# Side-chain changes in a minibinder against a BFN domain-containing protein

The target is a BFN domain-containing protein from Euryarchaeota.

Target sequence: MTAQSCRVQGVFMSVSEMGAAPTVVLDAGSDSTIPIYVGLWEAISISNALNSEMLPRPITHDLIVEVFRNFDIALDALHIDSLEEGVFYAKLLLRQGSRTEIMDCRPSDGIAIALRYRAPIMIEDAVVETAAVKKDDLPRMVDLKEYL

Starting binder sequence: QSFEEKFEALKEDEEAQEIVEELREALKNGDNERADEKLDEFLEYILDNGFSKIEVLIALQLVFKYQ

A model of the two together, with the target as the first chain:
């Protein structure tokens, strides 16, 4: 199994015939675009980290990063490693000195933490193949940063 | 006025509901330009009617709720 790096293009409210949902959009190689539906508060956290904004928001992800750093825990990467029945799965690859740990997380939490660390976000090629859409097929989108 | 009170009033606001129905129709028909116009119109309307910026996002999600 091989993985590739991706970046967070933005965080949006997607609006389509099926409804409105907060969405993180990732860009991967070969012009692949991956929408991941997330909760509103997680989307806000990701948008804050992406845009370097200091807002009076729930600070759970900031607290987690602060705890990790106070204990000299580094984040080597977030790895979005599977998609099963519409659910994305992810792992944080953590390191404390020579000790390494792999911790399961929701992609939304992992992305929020990885952006704060400026750590690589990796995605399995098989997940890209299953989940990627053409940019023209993306729904109408409102960028969350316009409302924060 | 609480968010819940404002949102209940929005559900009975005939002008707001007309914008929502036009947006739904544009989305159904694949009329992207009209959908963008109506989405912008809706968001501006509820901002002008006392919703904070974050409340606008919550309202949009609730009006167009995924099941």
């Amino acid at each position: 199994m091989t993985a590739q790096s991706c970046r967070v293009q933005g965080v949006f409210m997607s609006v389509s015939e099926m409804g409105a949902a907060p969405t993180v959009v990732l860009d991967a190689g070969s012009d692949s675009t991956i929408p991941i539906y997330v909760g509103l508060w997680e989307a806000i956290s990701i948008s804050n980290a992406l845009n370097s904004e200091m807002l009076p928001r729930p600070i759970t992800h900031d607290l987690i990063v602060e705890v990790f750093r106070n204990f000299d825990i580094a984040l080597d990467a977030l790895h979005i490693d599977s998609l099963e029945e519409g659910v994305f799965y992810a792992k944080l690859l953590l390191r404390q000195g020579s000790r390494t740990e792999i911790m399961d997380c929701r992609p939304s939490d992992g992305i929020a933490i990885a952006l704060r660390y400026r750590a690589p976000i990796m995605i399995e090629d098989a997940v890209v193949e299953t989940a990627a859409v053409k940019k023209d097929d993306l729904p109408r989108m409102v960028d969350l940063k316009e409302y924060l | 006025q609480s968010f819940e009170e404002k949102f209940e009033a929005l559900k009975e606001d005939e002008e707001a509901q007309e914008i929502v129905e036009e947006l739904r129709e544009a989305l159904k028909n694949g009329d992207n330009e009209r959908a963008d116009e109506k989405l912008d119109e809706f968001l501006e309307y509820i901002l002008d009617n006392g919703f904070s910026k974050i409340e606008v996002l919550i309202a949009l999600q609730l009006v167009f709720k995924y099941q």

All structures and binding outcomes below are computational predictions, not experimental measurements.

## 1. Gln61 to Met

Changing Gln61 to Met, in the binder's fourth helix, is likely to benefit binding relative to the starting design. Gln61 rests against the target's Pro22, whereas Met61 also reaches target Met13 and Leu40. A flexible, nonpolar side chain presumably suits this hydrophobic patch better than an amide. The mutant becomes the best design so far.

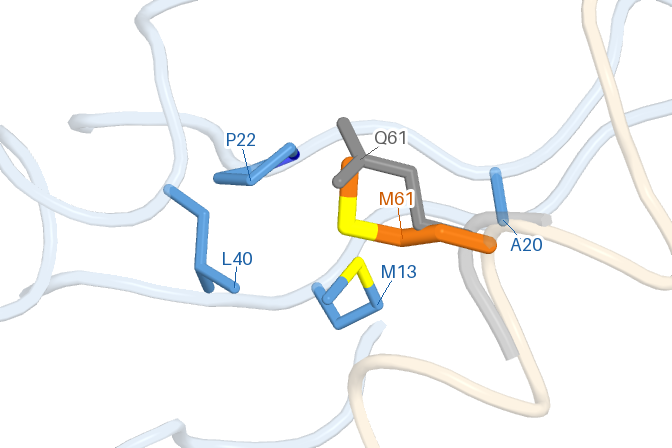
Gln61 to Met beside target Met13, Ala20, Pro22 and Leu40, with the old side chain gray, the new one orange and the target's residues blue. Only one of the repeated predictions is pictured each time, with dashes for its possible hydrogen bonds; the text counts only contacts that most of the models share.

## 2. Tyr66 to Phe

Replacing Tyr66 with Phe in the binder's C-terminal loop is probably neutral for binding. The ring stays against target Met18, Gly19 and Ala21 and trades Ala20 for Tyr37, while binder Gln67 gains a backbone hydrogen bond to Met18. The hydroxyl appears dispensable, but Tyr66 is retained.

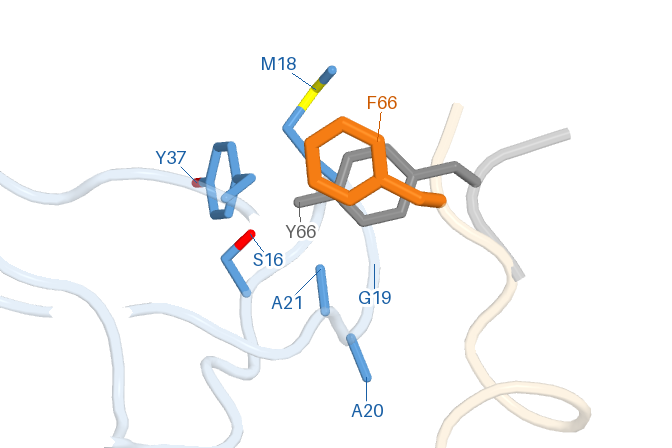
Tyr66 to Phe, with target Ser16, Met18, Gly19, Ala20, Ala21 and Tyr37.

## 3. Asn32 to Glu and Leu60 to Thr

Relative to the best design so far, changing Asn32 to Glu and Leu60 to Thr greatly weakens the predicted association. Asn32, in the binder's third helix, lies against target Arg140, but Glu32 finds no lasting partner despite its complementary charge. In the fourth helix, Leu60 covers target Met13 and Val15, whereas the shorter, more polar Thr only grazes Ala20. Either loss could matter, and neither change is kept.

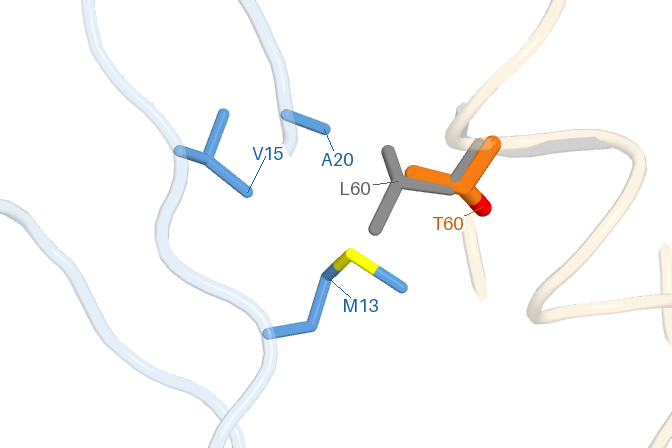
Leu60 to Thr, with target Met13, Val15 and Ala20.

## 4. Lys53 to Phe

For the Lys53 to Phe mutant, binding probably deteriorates sharply. Both side chains lie against target Tyr147 from the fourth helix. Elsewhere, binder Ile58 gains target Leu40, but binder Leu27 and Leu60 lose target Val15, and Ala35 loses target Arg140. The rigid ring may shift the binder in a way that flexible Lys does not. Lys53 stays.

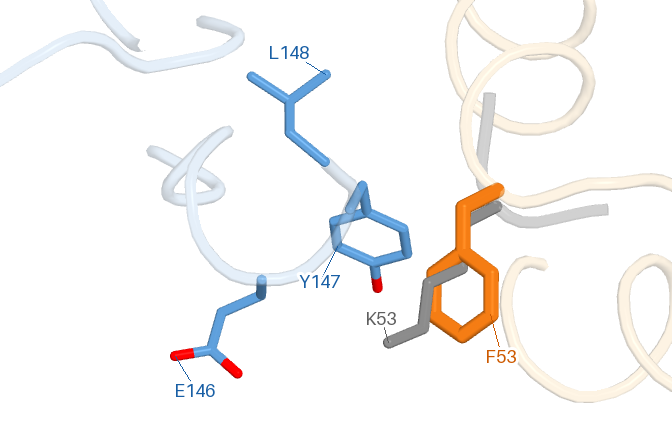
Lys53 to Phe, with target Glu146, Tyr147 and Leu148.

## 5. Asp36 to Glu

The prediction is that changing Asp36 to Glu, in the third helix, weakens binding. Asp36 forms a salt bridge with target Arg140, while Glu36 holds no stable contact, and the binder's hold on target Val15 and Leu144 also loosens. Since the charge is conserved, the extra methylene probably misplaces the carboxylate. The change is discarded.

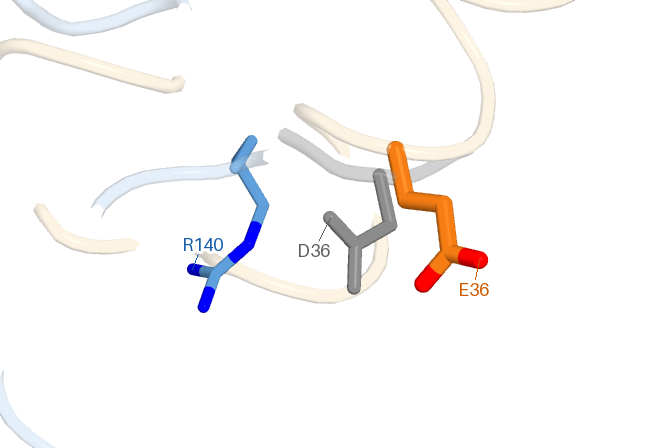
Asp36 to Glu, with target Arg140.

## 6. Leu43 to Lys and Leu47 to Tyr

Changing Leu43 to Lys and Leu47 to Tyr in the binder's third helix is expected to lower affinity substantially. Position 43 moves from target Val142 to Tyr147, and position 47 loses its marginal contact with that tyrosine. A charge may be costly among these hydrophobic groups, although the larger ring at 47 could also be responsible. Both changes are dropped.

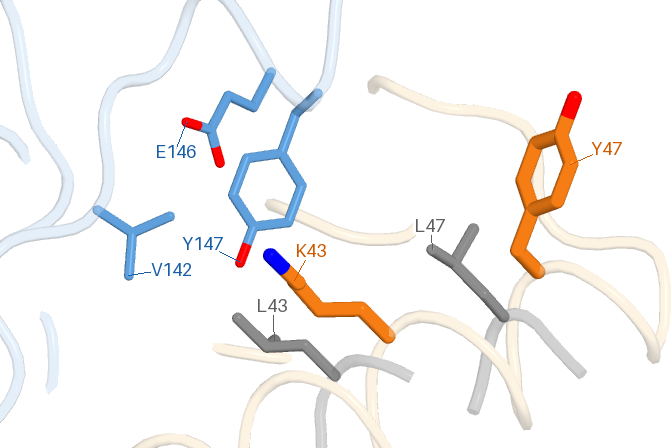
Leu43 to Lys and Leu47 to Tyr, with target Val142, Glu146 and Tyr147.

## 7. Ile54 to Phe

Changing Ile54 to Phe, in the fourth helix, is likely neutral for binding relative to the best design so far. Ile54 touches target Ile44, and the larger ring extends to target Leu40 and Trp41. Binder Gln67 also gains a backbone hydrogen bond to target Met18. The site seems to have room for an aromatic group, yet the added contacts bring no clear gain, and this mutant is not adopted.

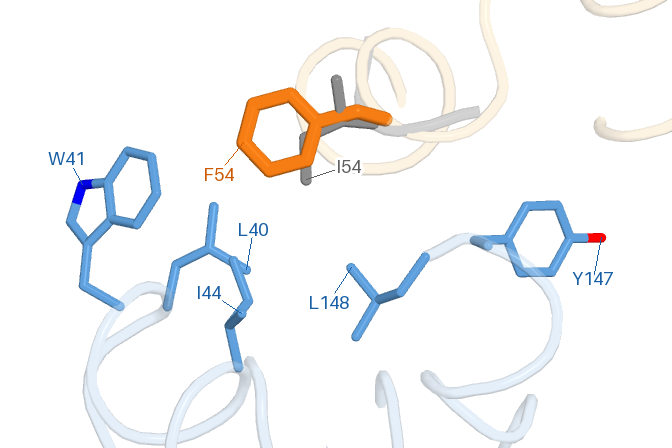
Ile54 to Phe, with target Leu40, Trp41, Ile44, Tyr147 and Leu148.

## 8. Asn32 to Arg

Replacing binder Asn32 with Arg probably gives a worse binder. Arg32 still lies against target Arg140 and adds hydrogen bonds to the backbone of target Asp136 and Leu138, but it brings two positive charges together. Binder Leu57 and Leu60 also lose target Leu144 and Val15, respectively. Repulsion and lost packing plausibly outweigh the new bonds, and Asn32 is retained.

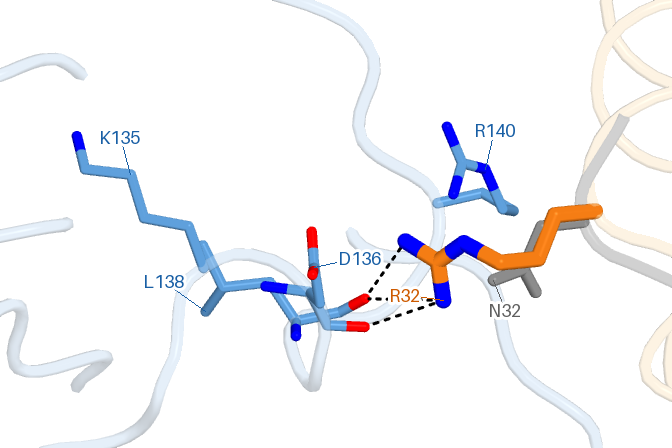
Asn32 to Arg, with target Lys135, Asp136, Leu138 and Arg140.

## 9. Val56 to Phe and Tyr66 to Gly

Compared with the best design so far, changing Val56 to Phe and Tyr66 to Gly weakens the modelled association. Position 56, in the fourth helix, remains against target Tyr147, but Gly66 gives up the ring's contacts from target Met18 to Ala21. Binder Leu39 also loses target Val15 and Val142. The missing ring is a plausible cause, though added bulk at 56 cannot be excluded. Neither change is kept.

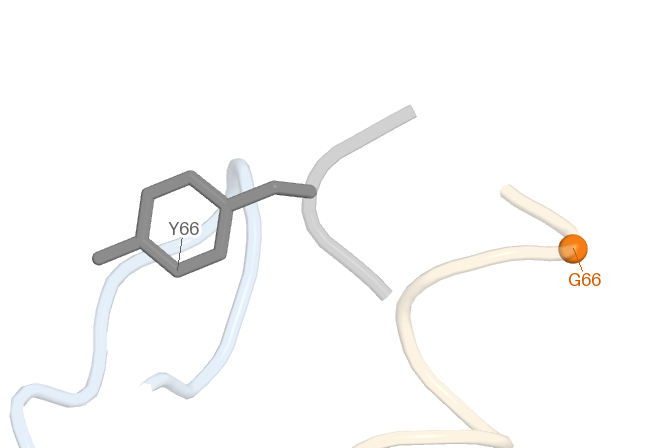
Tyr66 to Gly, with the old binder laid onto the new pose and no target residue close enough to be drawn.

## 10. Val56 to Glu and Lys65 to Ala

For the mutant combining Val56 to Glu with Lys65 to Ala, binding probably deteriorates markedly. Glu56 stays against target Tyr147 and adds a hydrogen bond to it, while loop position 65 loses a faint contact with target Met18. Binder Asn32 and Ala35 lose target Arg140, and Leu43 loses target Val142. Partly burying a carboxylate may cost more than the new bond returns, but the two changes are not separated. Both are discarded.

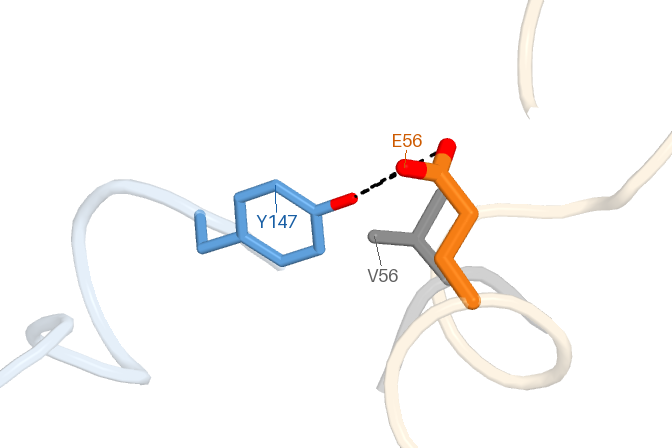
Val56 to Glu, with target Tyr147.

## 11. Leu60 to Gln

The prediction is that changing binder Leu60 to Gln severely weakens binding. Leu60 sits on target Met13 and Val15, but the mutant cannot be placed on the target with confidence, so its contacts are unknown. Together with the mutant containing Thr60, this suggests that the position tolerates polar groups poorly. Leu60 stays.

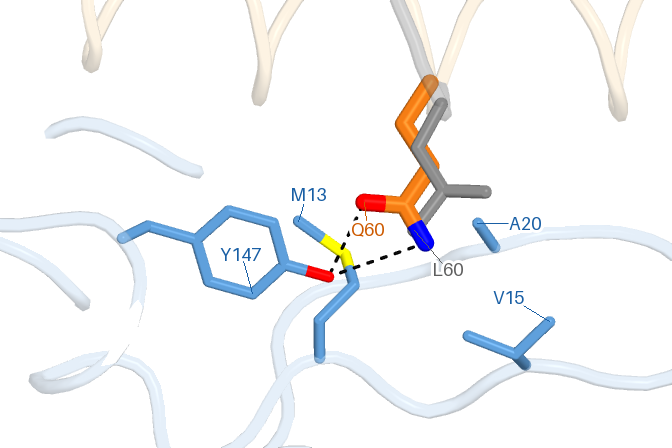
Leu60 to Gln, with target Met13, Val15, Ala20 and Tyr147.

## 12. Asn32 to Arg and Lys53 to Leu

Changing Asn32 to Arg and Lys53 to Leu in the binder is expected to lower affinity greatly. Arg32 bonds to the backbone of target Leu138 and again approaches the like charge of Arg140. Leu53 keeps target Tyr147 and adds target Met54 and Leu148, but binder Val56 and Leu57 lose that tyrosine. Arg32 alone is less damaging, so Leu53 probably adds to the penalty, perhaps by displacing its neighbors. Neither is carried forward.

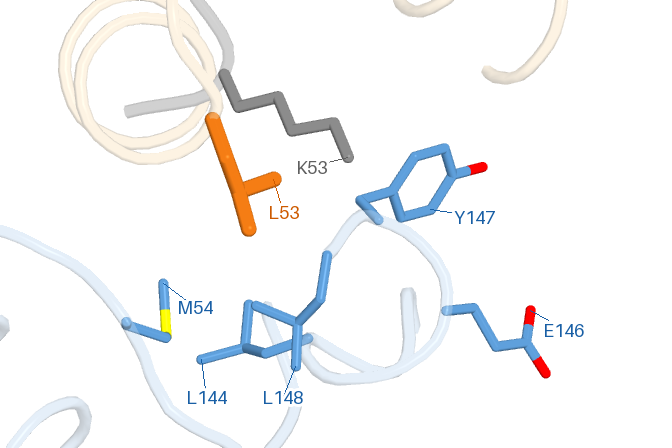
Lys53 to Leu, with target Met54, Leu144, Glu146, Tyr147 and Leu148.

## 13. Leu43 to Ile and Ile54 to Phe

Changing Leu43 to Ile and Ile54 to Phe is likely to benefit binding relative to the best design so far. Position 43 moves from target Val142 to Tyr147 while remaining nonpolar. Phe54 keeps target Ile44, adds Trp41 and Leu148, and makes a backbone hydrogen bond with Tyr147. Binder Gln67 gains a backbone bond to target Met18, although Leu60 loses target Val15.

Phe54 alone is predicted to be neutral, so the gain seems to need Ile43, either by itself or in combination, perhaps through a closer fit around target Tyr147. Both changes enter the best design so far.

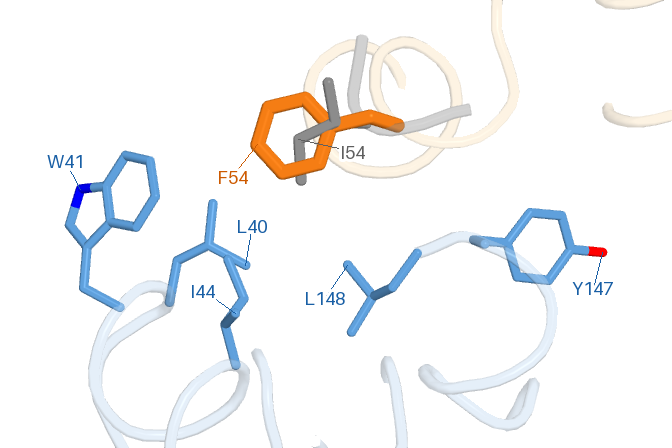
Ile54 to Phe, with target Leu40, Trp41, Ile44, Tyr147 and Leu148.

## 14. Phe64 to Ala and Gln67 to Arg

Changing Phe64 to Ala and Gln67 to Arg, both in the C-terminal loop, probably gives a worse binder. Ala64 still touches target Gly19 and Ala20, but the backbone hydrogen bonds from position 64 to Ala20 and from 67 to target Met18 disappear. Binder Tyr66 also slips off Gly19 and target Ala21. The original side chains may help position the backbone for pairing, though their separate roles are unresolved. Both are retained.

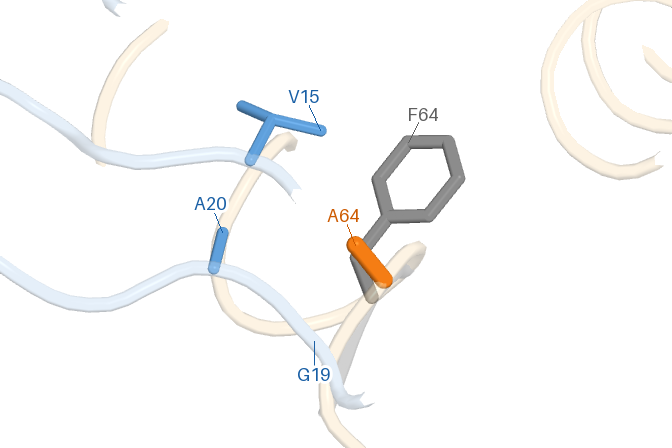
Phe64 to Ala, with target Val15, Gly19 and Ala20.

## 15. Asp40 to Lys and Lys65 to Pro

Relative to the best design so far, changing Asp40 to Lys and Lys65 to Pro strengthens the predicted association. The contacts do not explain this: position 40, in the third helix, has no persistent target partner before or after, and position 65 still only brushes target Met18 and Gly19. Pro might stiffen the loop, or Lys might improve the charge balance. The pair is carried forward.

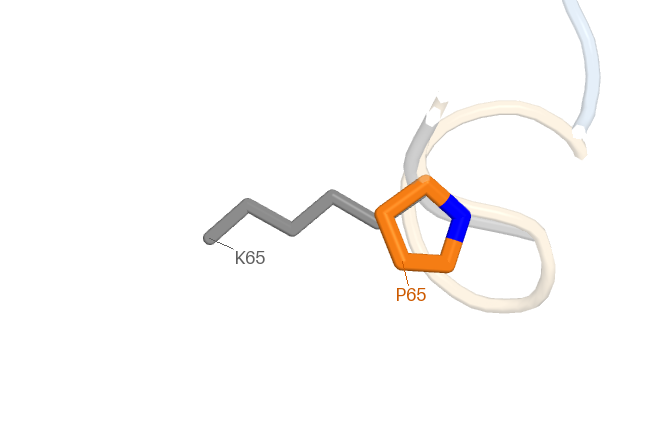
Lys65 to Pro, with no target residue close enough to be drawn.

## 16. Lys28 to Ile and Ala35 to Met

For the mutant combining Lys28 to Ile with Ala35 to Met, binding probably deteriorates. Position 28, in the second helix, loses a glancing contact with target Glu17, while position 35, in the third, still meets target Arg140. A lost charge attraction or crowding by Met could be responsible, but the contacts leave the cause unclear. Neither change is kept.

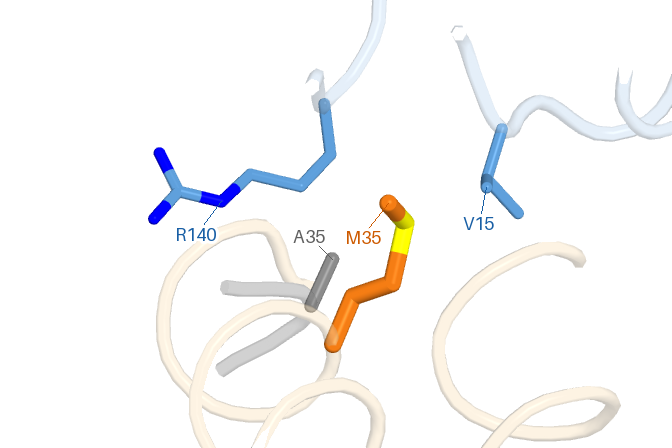
Ala35 to Met, with target Val15 and Arg140.

## 17. Leu39 to Val

The prediction is that changing Leu39 to Val, in the third helix, weakens binding. Leu39 spans target Val15 and Val142, whereas Val39 keeps Val15 but touches Arg140 in place of Val142. The shorter side chain is probably unable to bridge the two hydrophobic residues. Leu39 stays.

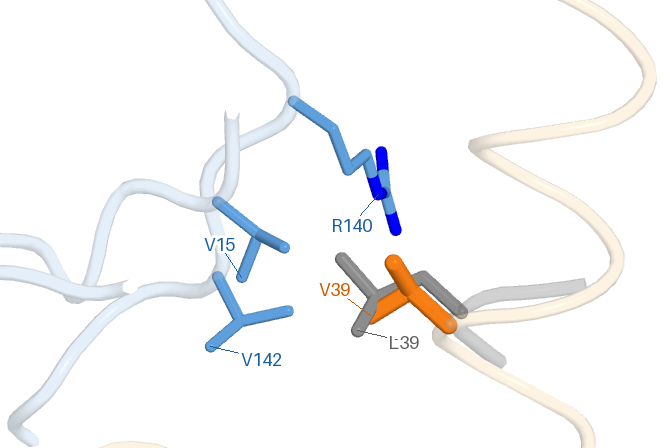
Leu39 to Val, with target Val15, Arg140 and Val142.

## The final design and what the target favors

The best design overall is that of mutant 15, which carries Asp40 to Lys, Leu43 to Ile, Ile54 to Phe, Gln61 to Met and Lys65 to Pro. It is predicted to bind far better than the starting design, and its interface is modelled with confidence.

Final binder sequence: QSFEEKFEALKEDEEAQEIVEELREALKNGDNERADEKLKEFIEYILDNGFSKFEVLIALMLVFPYQ

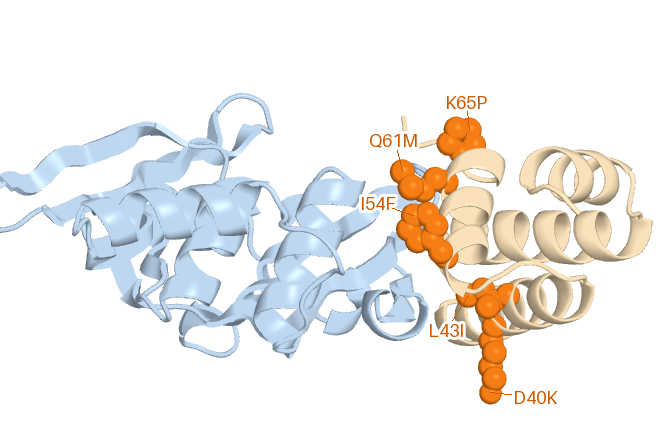
The whole final complex, with the target pale blue, the binder pale orange and the side chains that differ from the start as orange spheres.

The predictions favor a largely hydrophobic interface. Binder Met61 covers target Met13, Pro22 and Leu40, and position 39 prefers the reach of Leu to span target Val15 and Val142. Binder Leu27 and Leu57 add packing that no mutant tests directly. Position 60 favors Leu over a polar residue, even though it is not among the main contacts of the final model.

Around target Tyr147, the favored binder arrangement is Ile43 paired with Phe54, alongside flexible Lys53 and small, nonpolar Val56. Target Arg140 is best met by the short carboxylate of Asp36, with neutral Asn32 and small Ala35 nearby. Along target Met18 to Ala21, the predictions favor Phe64 and Gln67 with their backbone hydrogen bonds, and an aromatic ring at 66. Lys40 and Pro65 are favored as a pair, for reasons that remain unclear.

Single changes argue against Arg at binder position 32, Glu at 36, Val at 39, Phe at 53 and Gln at 60. Combined changes suggest, less firmly, avoiding Leu at 53, charges at 43 and 56, and removal of the rings at 64 and 66. Extra contacts alone are a poor guide, since several mutants gain hydrogen bonds or packing yet are predicted to bind less well.